The target was a DUF3247 family protein from Lysobacter.

Target sequence: MNPTAERVFTRPEDIEHLRGQIRELCEGAFVRLTLRDGDVQQGTVSARPQAQVFFGPDGEEGTNATVRLVDPAMDPVGATQREFWLDQIVRIERLDPP

The site combined a strand surface (Gly28, Phe30, Arg32, Gln42, Thr44, Val45, Val70 and Arg94) with loops comprising Cys26–Glu27, Ser46–Ala47, much of Pro72–Gly78, and the tail Leu95–Pro98. The binder was a helical, 90-residue miniprotein that addressed this site mainly through helices 3 and 4.

Starting binder sequence: GEAELERAEEVARELLRRLLERFDPGRRREQVREAVAELKRRLPGMLEHYLEAVVRNAVVRLTATGDRERAFRTGVFLLRLFARRQARAQ

In silico complex, binder last:
Amino acid sequence: MNPTAERVFTRPEDIEHLRGQIRELCEGAFVRLTLRDGDVQQGTVSARPQAQVFFGPDGEEGTNATVRLVDPAMDPVGATQREFWLDQIVRIERLDPP
Amino acid sequence: GEAELERAEEVARELLRRLLERFDPGRRREQVREAVAELKRRLPGMLEHYLEAVVRNAVVRLTATGDRERAFRTGVFLLRLFARRQARAQ
Repeated sequence: MNPTAERVFTRPEDIEHLRGQIRELCEGAFVRLTLRDGDVQQGTVSARPQAQVFFGPDGEEGTNATVRLVDPAMDPVGATQREFWLDQIVRIERLDPP
Repeated sequence: GEAELERAEEVARELLRRLLERFDPGRRREQVREAVAELKRRLPGMLEHYLEAVVRNAVVRLTATGDRERAFRTGVFLLRLFARRQARAQ
């Protein structure tokens, strides 16, 4: 039984976009995420997102993923992990240059 | 195990402390490469990309904030996180 998501993707171009985001969000990358609502989040990727199958709100089957960030510098006590659905992300900036 | 995690953390603390104390922004790429190479030599079981992430995250925090202690704690935190991730995957 697949978990649910508020949004799922089925079109090849949308799934390829999702895979592109996953490639940018490797474990350990220090990133700044611009979200759909204009909010900006910053942190280190603690768990690389994996494209998974979910049921959407209308019962349709599709693909999405989540990314988890930590930022020990802003919150040294354990409440540091934040999780975001990749469909919420409109821009990813890498802050740790090669 | 637990002893390996503690050794990994001890090695990371030593090397990060040295790196951050002597860090020169004009030599960032060389110093990062050198630190990663030394970490890999001392911790051959750790995946290199995790060691790279540890060093880069510490260095970028030092560069952005000037706060050596926070940069140090960030690096140690990430080393512990990735070492545990590796152990769980085994």

All structures and outcomes below were computational predictions, untested by experiment. Each candidate was built from, and compared with, the best design available at that point, termed the template.

Swapping in p.Arg28Ser and p.Ala53Lys gave a much weaker predicted binder. In the template, Arg28 of helix 2 hydrogen-bonded to the backbone of target Pro98, and Ala53 of helix 3 rested on target Gly28. The candidate could not be placed reliably on the target. Serine may have been too short to reach the tail, or lysine too large to sit over the glycine; the pairing left this unresolved.

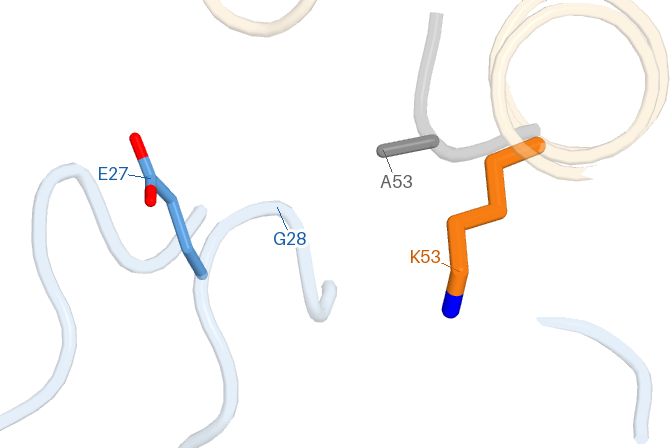
The p.Ala53Lys substitution near target Glu27 and Gly28, with the old side chain gray, the new one orange and target residues blue. Each close-up shows one of several predicted models, with close polar atoms joined by dashes; the text counts only contacts that most of the models share.

Following p.Leu78Met, the binder was predicted to bind far more weakly. Leu78 of helix 4 had packed against target Thr44, and no dependable binding mode was found with methionine. Because both residues are hydrophobic and similar in volume, the result suggested that the branched shape of leucine mattered.

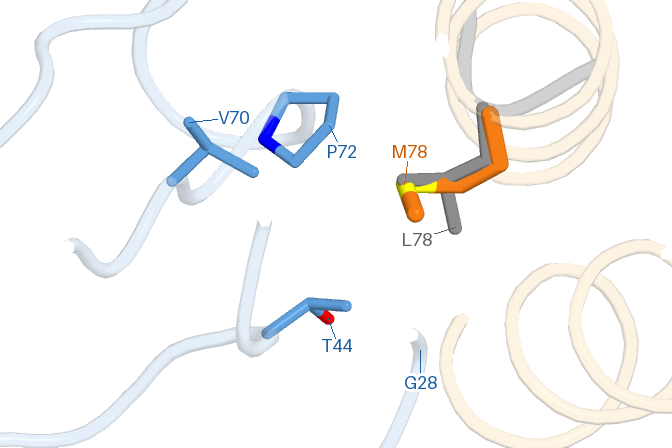
The p.Leu78Met substitution beside target Gly28, Thr44, Val70 and Pro72.

When p.Leu81Lys and p.Phe82Tyr were introduced, the modelled complex was much weaker. These helix 4 positions had supplied nonpolar packing, Leu81 on target Ser46 and Phe82 on target Glu27 and Gly28, and the candidate's placement was uncertain. A charged amine and a hydroxyl are both costly to bury, so either could have been responsible.

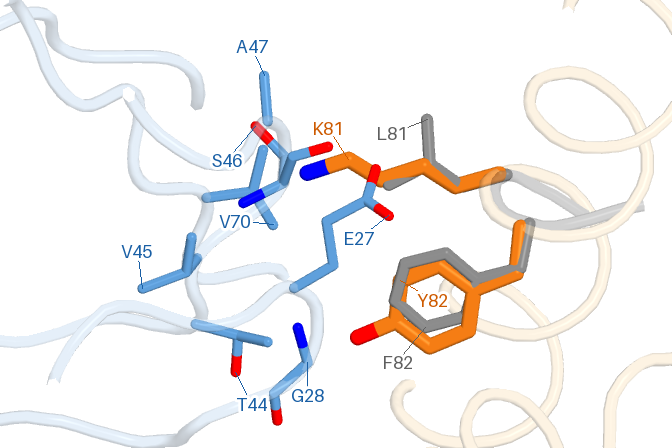
The p.Leu81Lys and p.Phe82Tyr substitutions, laid onto the template pose, near target Glu27, Gly28 and Ser46.

With p.Leu78Val present, the binder's predicted hold on the target loosened. Valine made no consistent contact with the target, whereas leucine had reached Thr44. The side chain, one carbon shorter, probably left a gap at the interface.

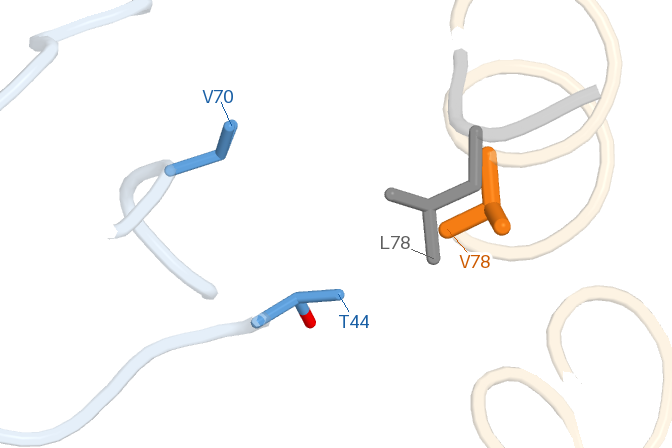
The p.Leu78Val substitution opposite target Thr44 and Val70.

The p.Arg85Asn substitution enhanced predicted affinity. Arg85 of helix 4 had formed a salt bridge with target Glu27 and a hydrogen bond to the backbone of target Ser46. Asparagine kept the backbone bond and engaged Glu27 through a neutral hydrogen bond. A compact amide may have satisfied the same partners at less cost than a long, flexible cation. This candidate became the template.

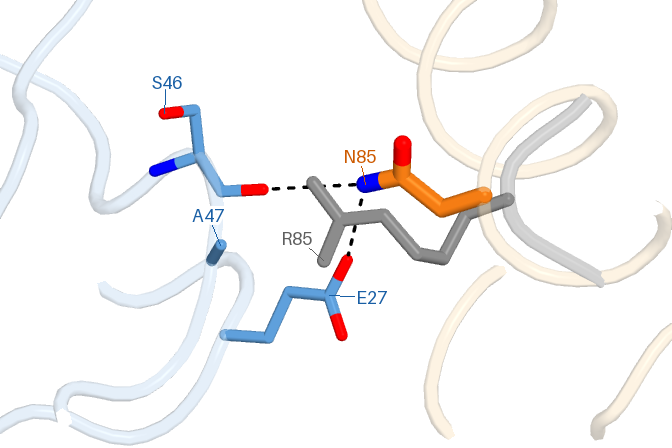
The p.Arg85Asn substitution beside target Glu27, Ser46 and Ala47.

Relative to this template, the candidate carrying p.Leu81Ala and p.Phe82Leu was expected to bind far worse. No credible complex emerged once the side chains covering target Ser46, Glu27 and Gly28 were reduced in size. Both replacements were nonpolar, which suggested that hydrophobicity alone was insufficient here, although their separate effects were unknown.

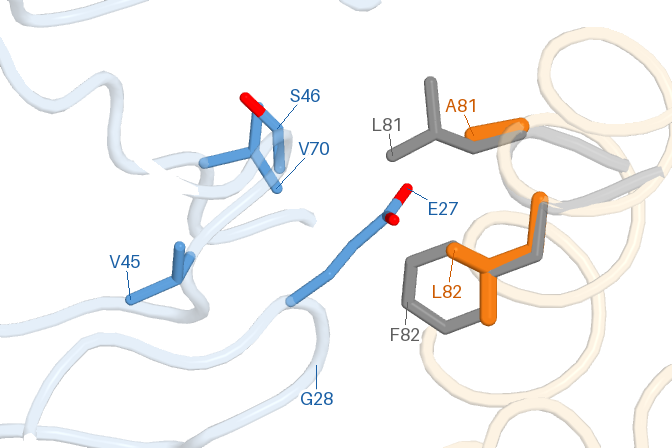
The p.Leu81Ala and p.Phe82Leu substitutions, laid onto the template pose, near target Glu27, Gly28 and Ser46.

Exchanging one residue, p.Ala53Leu, left a much weaker predicted binder. The close approach of Ala53 to target Gly28 gave way to an unresolved binding mode. Glycine has no side chain and lets a helix lie almost against the backbone, so there was probably room for little more than a methyl group. The same crowding could account for the earlier lysine result.

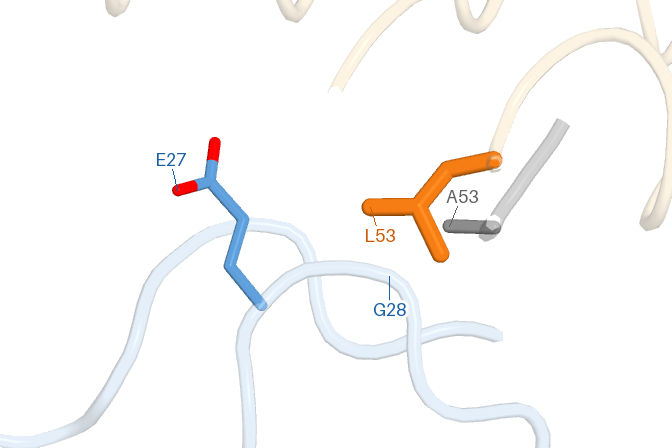
The p.Ala53Leu substitution facing target Glu27 and Gly28.

After p.Ala64Met, the binder was computed to bind more strongly. Ala64 of helix 3 had made no persistent contact, whereas methionine reached target Phe30. A flexible thioether side chain suits an aromatic surface, and this added packing apparently outweighed the loss of a contact between binder Val60 and target Asp96. The substitution was carried forward.

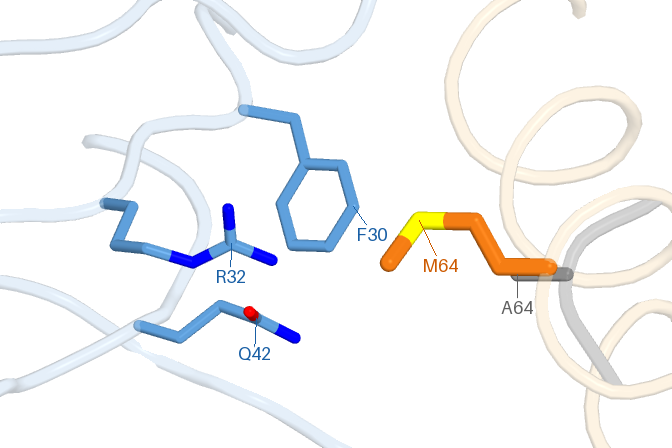
The p.Ala64Met substitution near target Phe30, Arg32 and Gln42.

When p.Arg61Gln and p.Met64Ile were introduced together, predicted binding was essentially no different. Arg61 of helix 3 had packed on target Phe30, hydrogen-bonded to Thr44 and formed a salt bridge with Asp71; glutamine touched only target Ala73. Ile64 merely grazed Phe30. The contact losses did not explain the neutral outcome, though opposing effects may have cancelled. The template was retained.

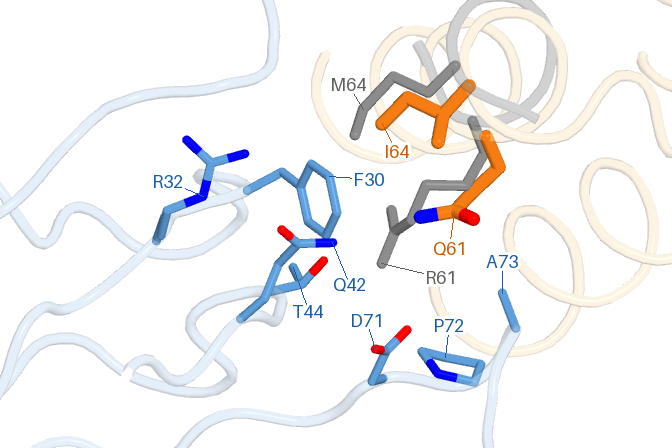
The p.Arg61Gln and p.Met64Ile substitutions near target Phe30, Thr44, Asp71 and Ala73.

With p.Val60Ala and p.Asp67Ser in place, the modelled hold on the target tightened. Ala60 of helix 3 kept the packing that valine had made on target Phe30 and added target Asp96, while loop position 67 lacked lasting target contacts in either form. Elsewhere, binder Arg61 gained packing on target Ala73, and binder Arg28 and Arg73 gained hydrogen bonds to the backbones of target Pro97 and Pro72, respectively. The smaller side chain may have let the helix settle closer, but an indirect effect of Ser67 could not be excluded. Both substitutions entered the template.

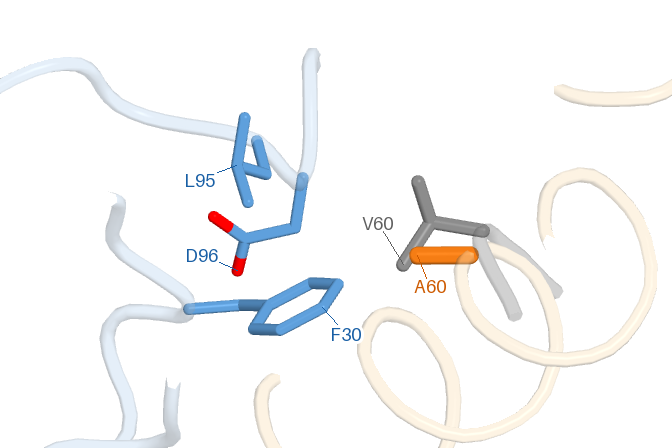
The p.Val60Ala substitution beside target Phe30, Leu95 and Asp96.

The p.Arg73Ile substitution was about neutral with respect to predicted affinity. Arg73 of helix 4 had hydrogen-bonded to the backbones of target Pro72 and Ala73. Isoleucine did not engage the target, and the bond from binder Thr74 to the Ala73 backbone also disappeared. These loop interactions seemed to contribute little, perhaps because water could replace them. The template was unchanged.

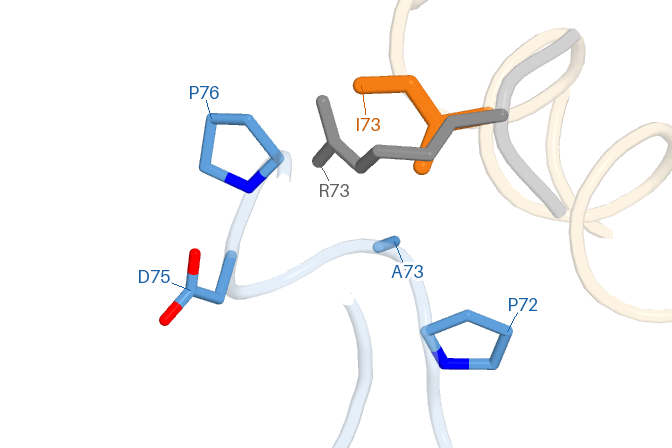
The p.Arg73Ile substitution near target Pro72, Ala73, Asp75 and Pro76.

Compared with the template, p.Arg73Gln was expected to bind about the same. Although capable of hydrogen bonding, glutamine did not take over the bonds to target Pro72 and Ala73, and the bond from binder Thr74 was again lost. Polar and nonpolar replacements thus behaved alike, consistent with a permissive position. Arg73 was kept.

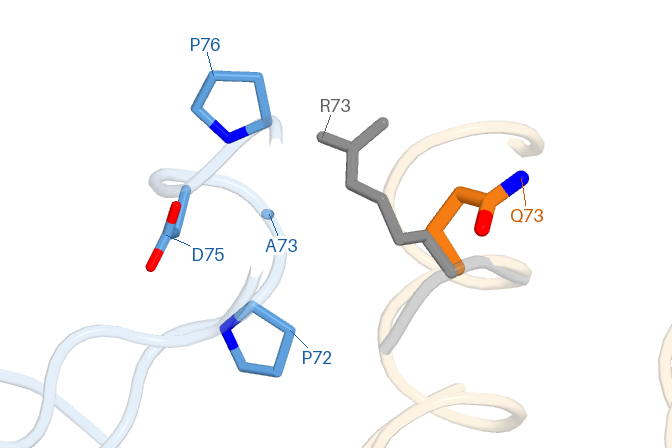
The p.Arg73Gln substitution near target Pro72, Ala73, Asp75 and Pro76.

Swapping in p.Tyr50Pro and p.Arg61Ile produced a stronger predicted binder. In helix 3, Tyr50 had both packed against and hydrogen-bonded to target Glu27, which proline only brushed. Ile61 preserved packing on target Phe30 and Ala73 but gave up the bond to Thr44 and the salt bridge with Asp71. The contacts alone did not account for the gain. A nonpolar residue may have suited the Phe30 surface, or proline may have altered the local backbone; neither was tested singly. The pair was carried forward.

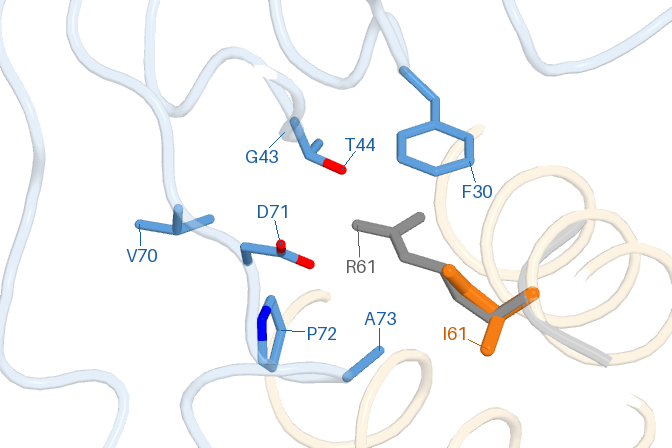
The p.Arg61Ile substitution among target Phe30, Thr44, Asp71 and Ala73.

Following p.Arg56Tyr and p.Phe82Trp, computed binding was far weaker. Arg56 of helix 3, despite lying near the like-charged target Arg94, had packed against and formed a salt bridge with target Asp96, and had hydrogen-bonded to the backbone of Asp96 and Pro97. Phe82 had covered target Glu27 and Gly28. The candidate yielded no trustworthy arrangement on the target. Loss of the charge pairing, crowding by the larger indole, or both could have been the cause.

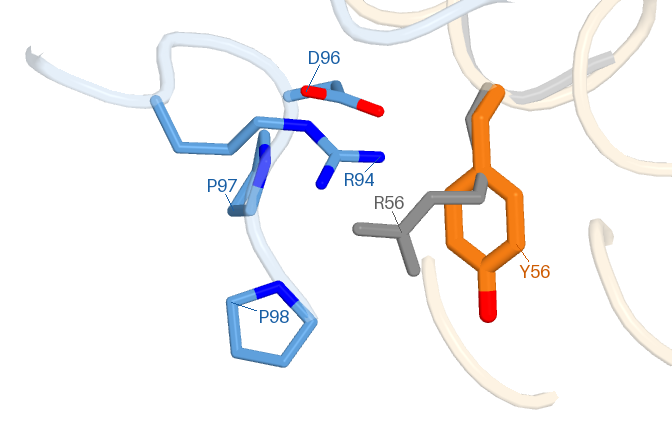
The p.Arg56Tyr substitution, laid onto the template pose, near target Arg94, Asp96, Pro97 and Pro98.

When p.His49Arg and p.Thr74Val were introduced, the predicted complex was weaker. His49 of helix 3 had hydrogen-bonded to the backbone of target Glu27, whereas arginine lost this bond and lay near the like-charged target Arg48. In helix 4, Val74 still packed on target Pro72 but lacked the hydroxyl with which threonine could bond to the Ala73 backbone, and binder Arg73 also released that loop. Similar loop losses had been tolerated before, making repulsion at position 49 the likelier, though unproven, explanation.

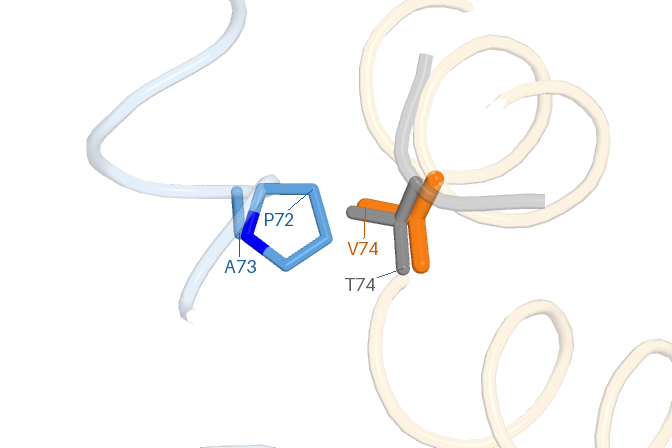
The p.Thr74Val substitution beside target Pro72 and Ala73.

With p.Phe82Tyr present on its own, the binder's predicted hold loosened greatly. Tyrosine retained the packing on target Glu27 and Gly28 and added hydrogen bonds to the backbones of Gly28 and Val45. However, binder Asn85 lost its bonds to target Glu27 and Ser46, and binder Arg70 lost its packing on target Ala73. Accommodating the hydroxyl probably displaced helix 4. A closely fitted space for phenylalanine would also agree with the earlier candidates bearing tyrosine, leucine or tryptophan here.

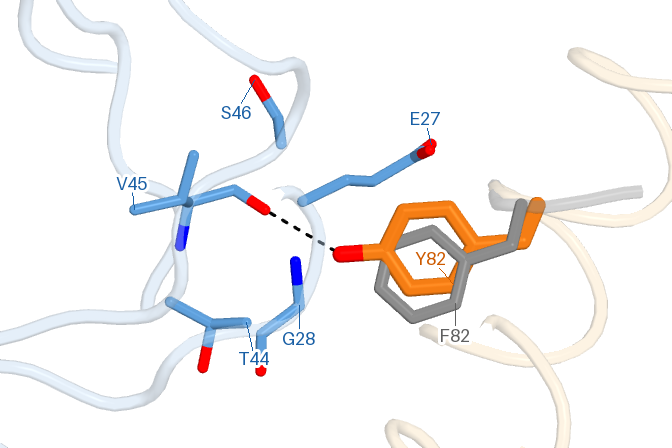
The p.Phe82Tyr substitution among target Glu27, Gly28, Val45 and Ser46.

The p.Asn57Gln and p.Arg73Val substitutions sharply reduced predicted affinity. Gln57 of helix 3 reproduced the contacts of asparagine, hydrogen-bonding to target Thr44 and the Gly28 backbone and packing on Phe30 and Thr44. Val73 lost the backbone bonds to target Pro72 and Ala73 and scarcely reached Pro76, on which arginine had packed. Binder Ala60 and Arg70 also parted from target Asp96 and Ala73, respectively. Since position 73 had tolerated other replacements, the longer glutamine may have wedged the surfaces apart, but its effect was not isolated.

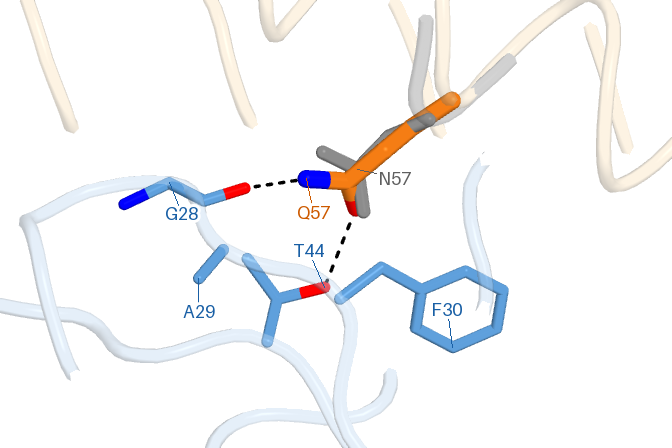
The p.Asn57Gln substitution beside target Gly28, Ala29, Phe30 and Thr44.

Relative to the template, p.Leu78Arg was predicted to bind far worse. The packing of Leu78 on target Thr44 was replaced by an uncertain placement of the whole binder. Arginine would have brought both length and charge into a close-packed region. Together with the methionine and valine results, this implied a space matched to the size and shape of leucine.

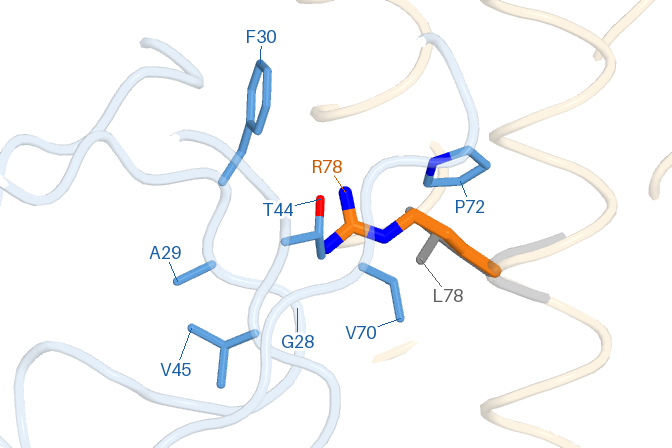
The p.Leu78Arg substitution, laid onto the template pose, near target Phe30, Thr44, Val70 and Pro72.

The best design overall carried p.Tyr50Pro, p.Val60Ala, p.Arg61Ile, p.Ala64Met, p.Asp67Ser and p.Arg85Asn. It was predicted to bind far better than the starting design, and its interface was modelled with confidence.

Final binder sequence: GEAELERAEEVARELLRRLLERFDPGRRREQVREAVAELKRRLPGMLEHPLEAVVRNAVAILTMTGSRERAFRTGVFLLRLFARNQARAQ

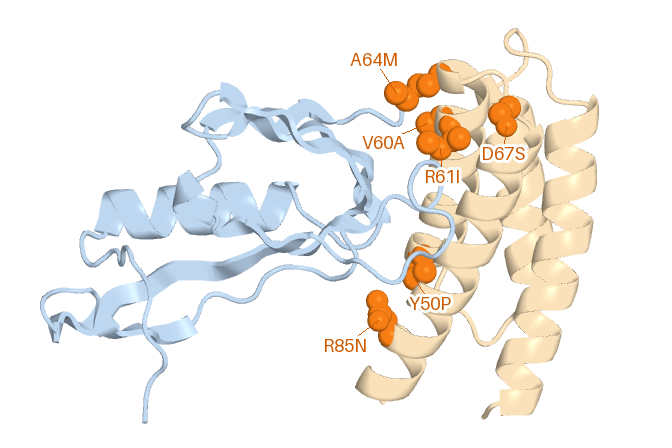
The whole final complex, with the target pale blue, the binder pale orange and side chains that differ from the start as orange spheres.

Taken together, the predictions favored a close fit over target Glu27, Gly28 and Thr44. On the binder, this meant a very small residue at 53, leucine at 78 and phenylalanine at 82. Paired substitutions less directly supported a short amide at 57 and leucine at 81. Around target Phe30, the predictions favored nonpolar packing, with the reach of methionine at 64 and, as parts of pairs, alanine at 60 and isoleucine at 61.

At the margins, asparagine at 85 was preferred to arginine for engaging target Glu27 and Ser46. Binder Arg28 and Arg56 held the target's tail and appeared worth keeping, although neither was varied alone. Binder Phe77, never varied, packed on target Val70, Pro72 and Gly78, while position 73 on the same side was permissive. The predictions argued against bulk over target Gly28, reshaping or charging position 78, a hydroxyl at 82 even when it formed new hydrogen bonds, and, more tentatively, a positive charge near target Arg48.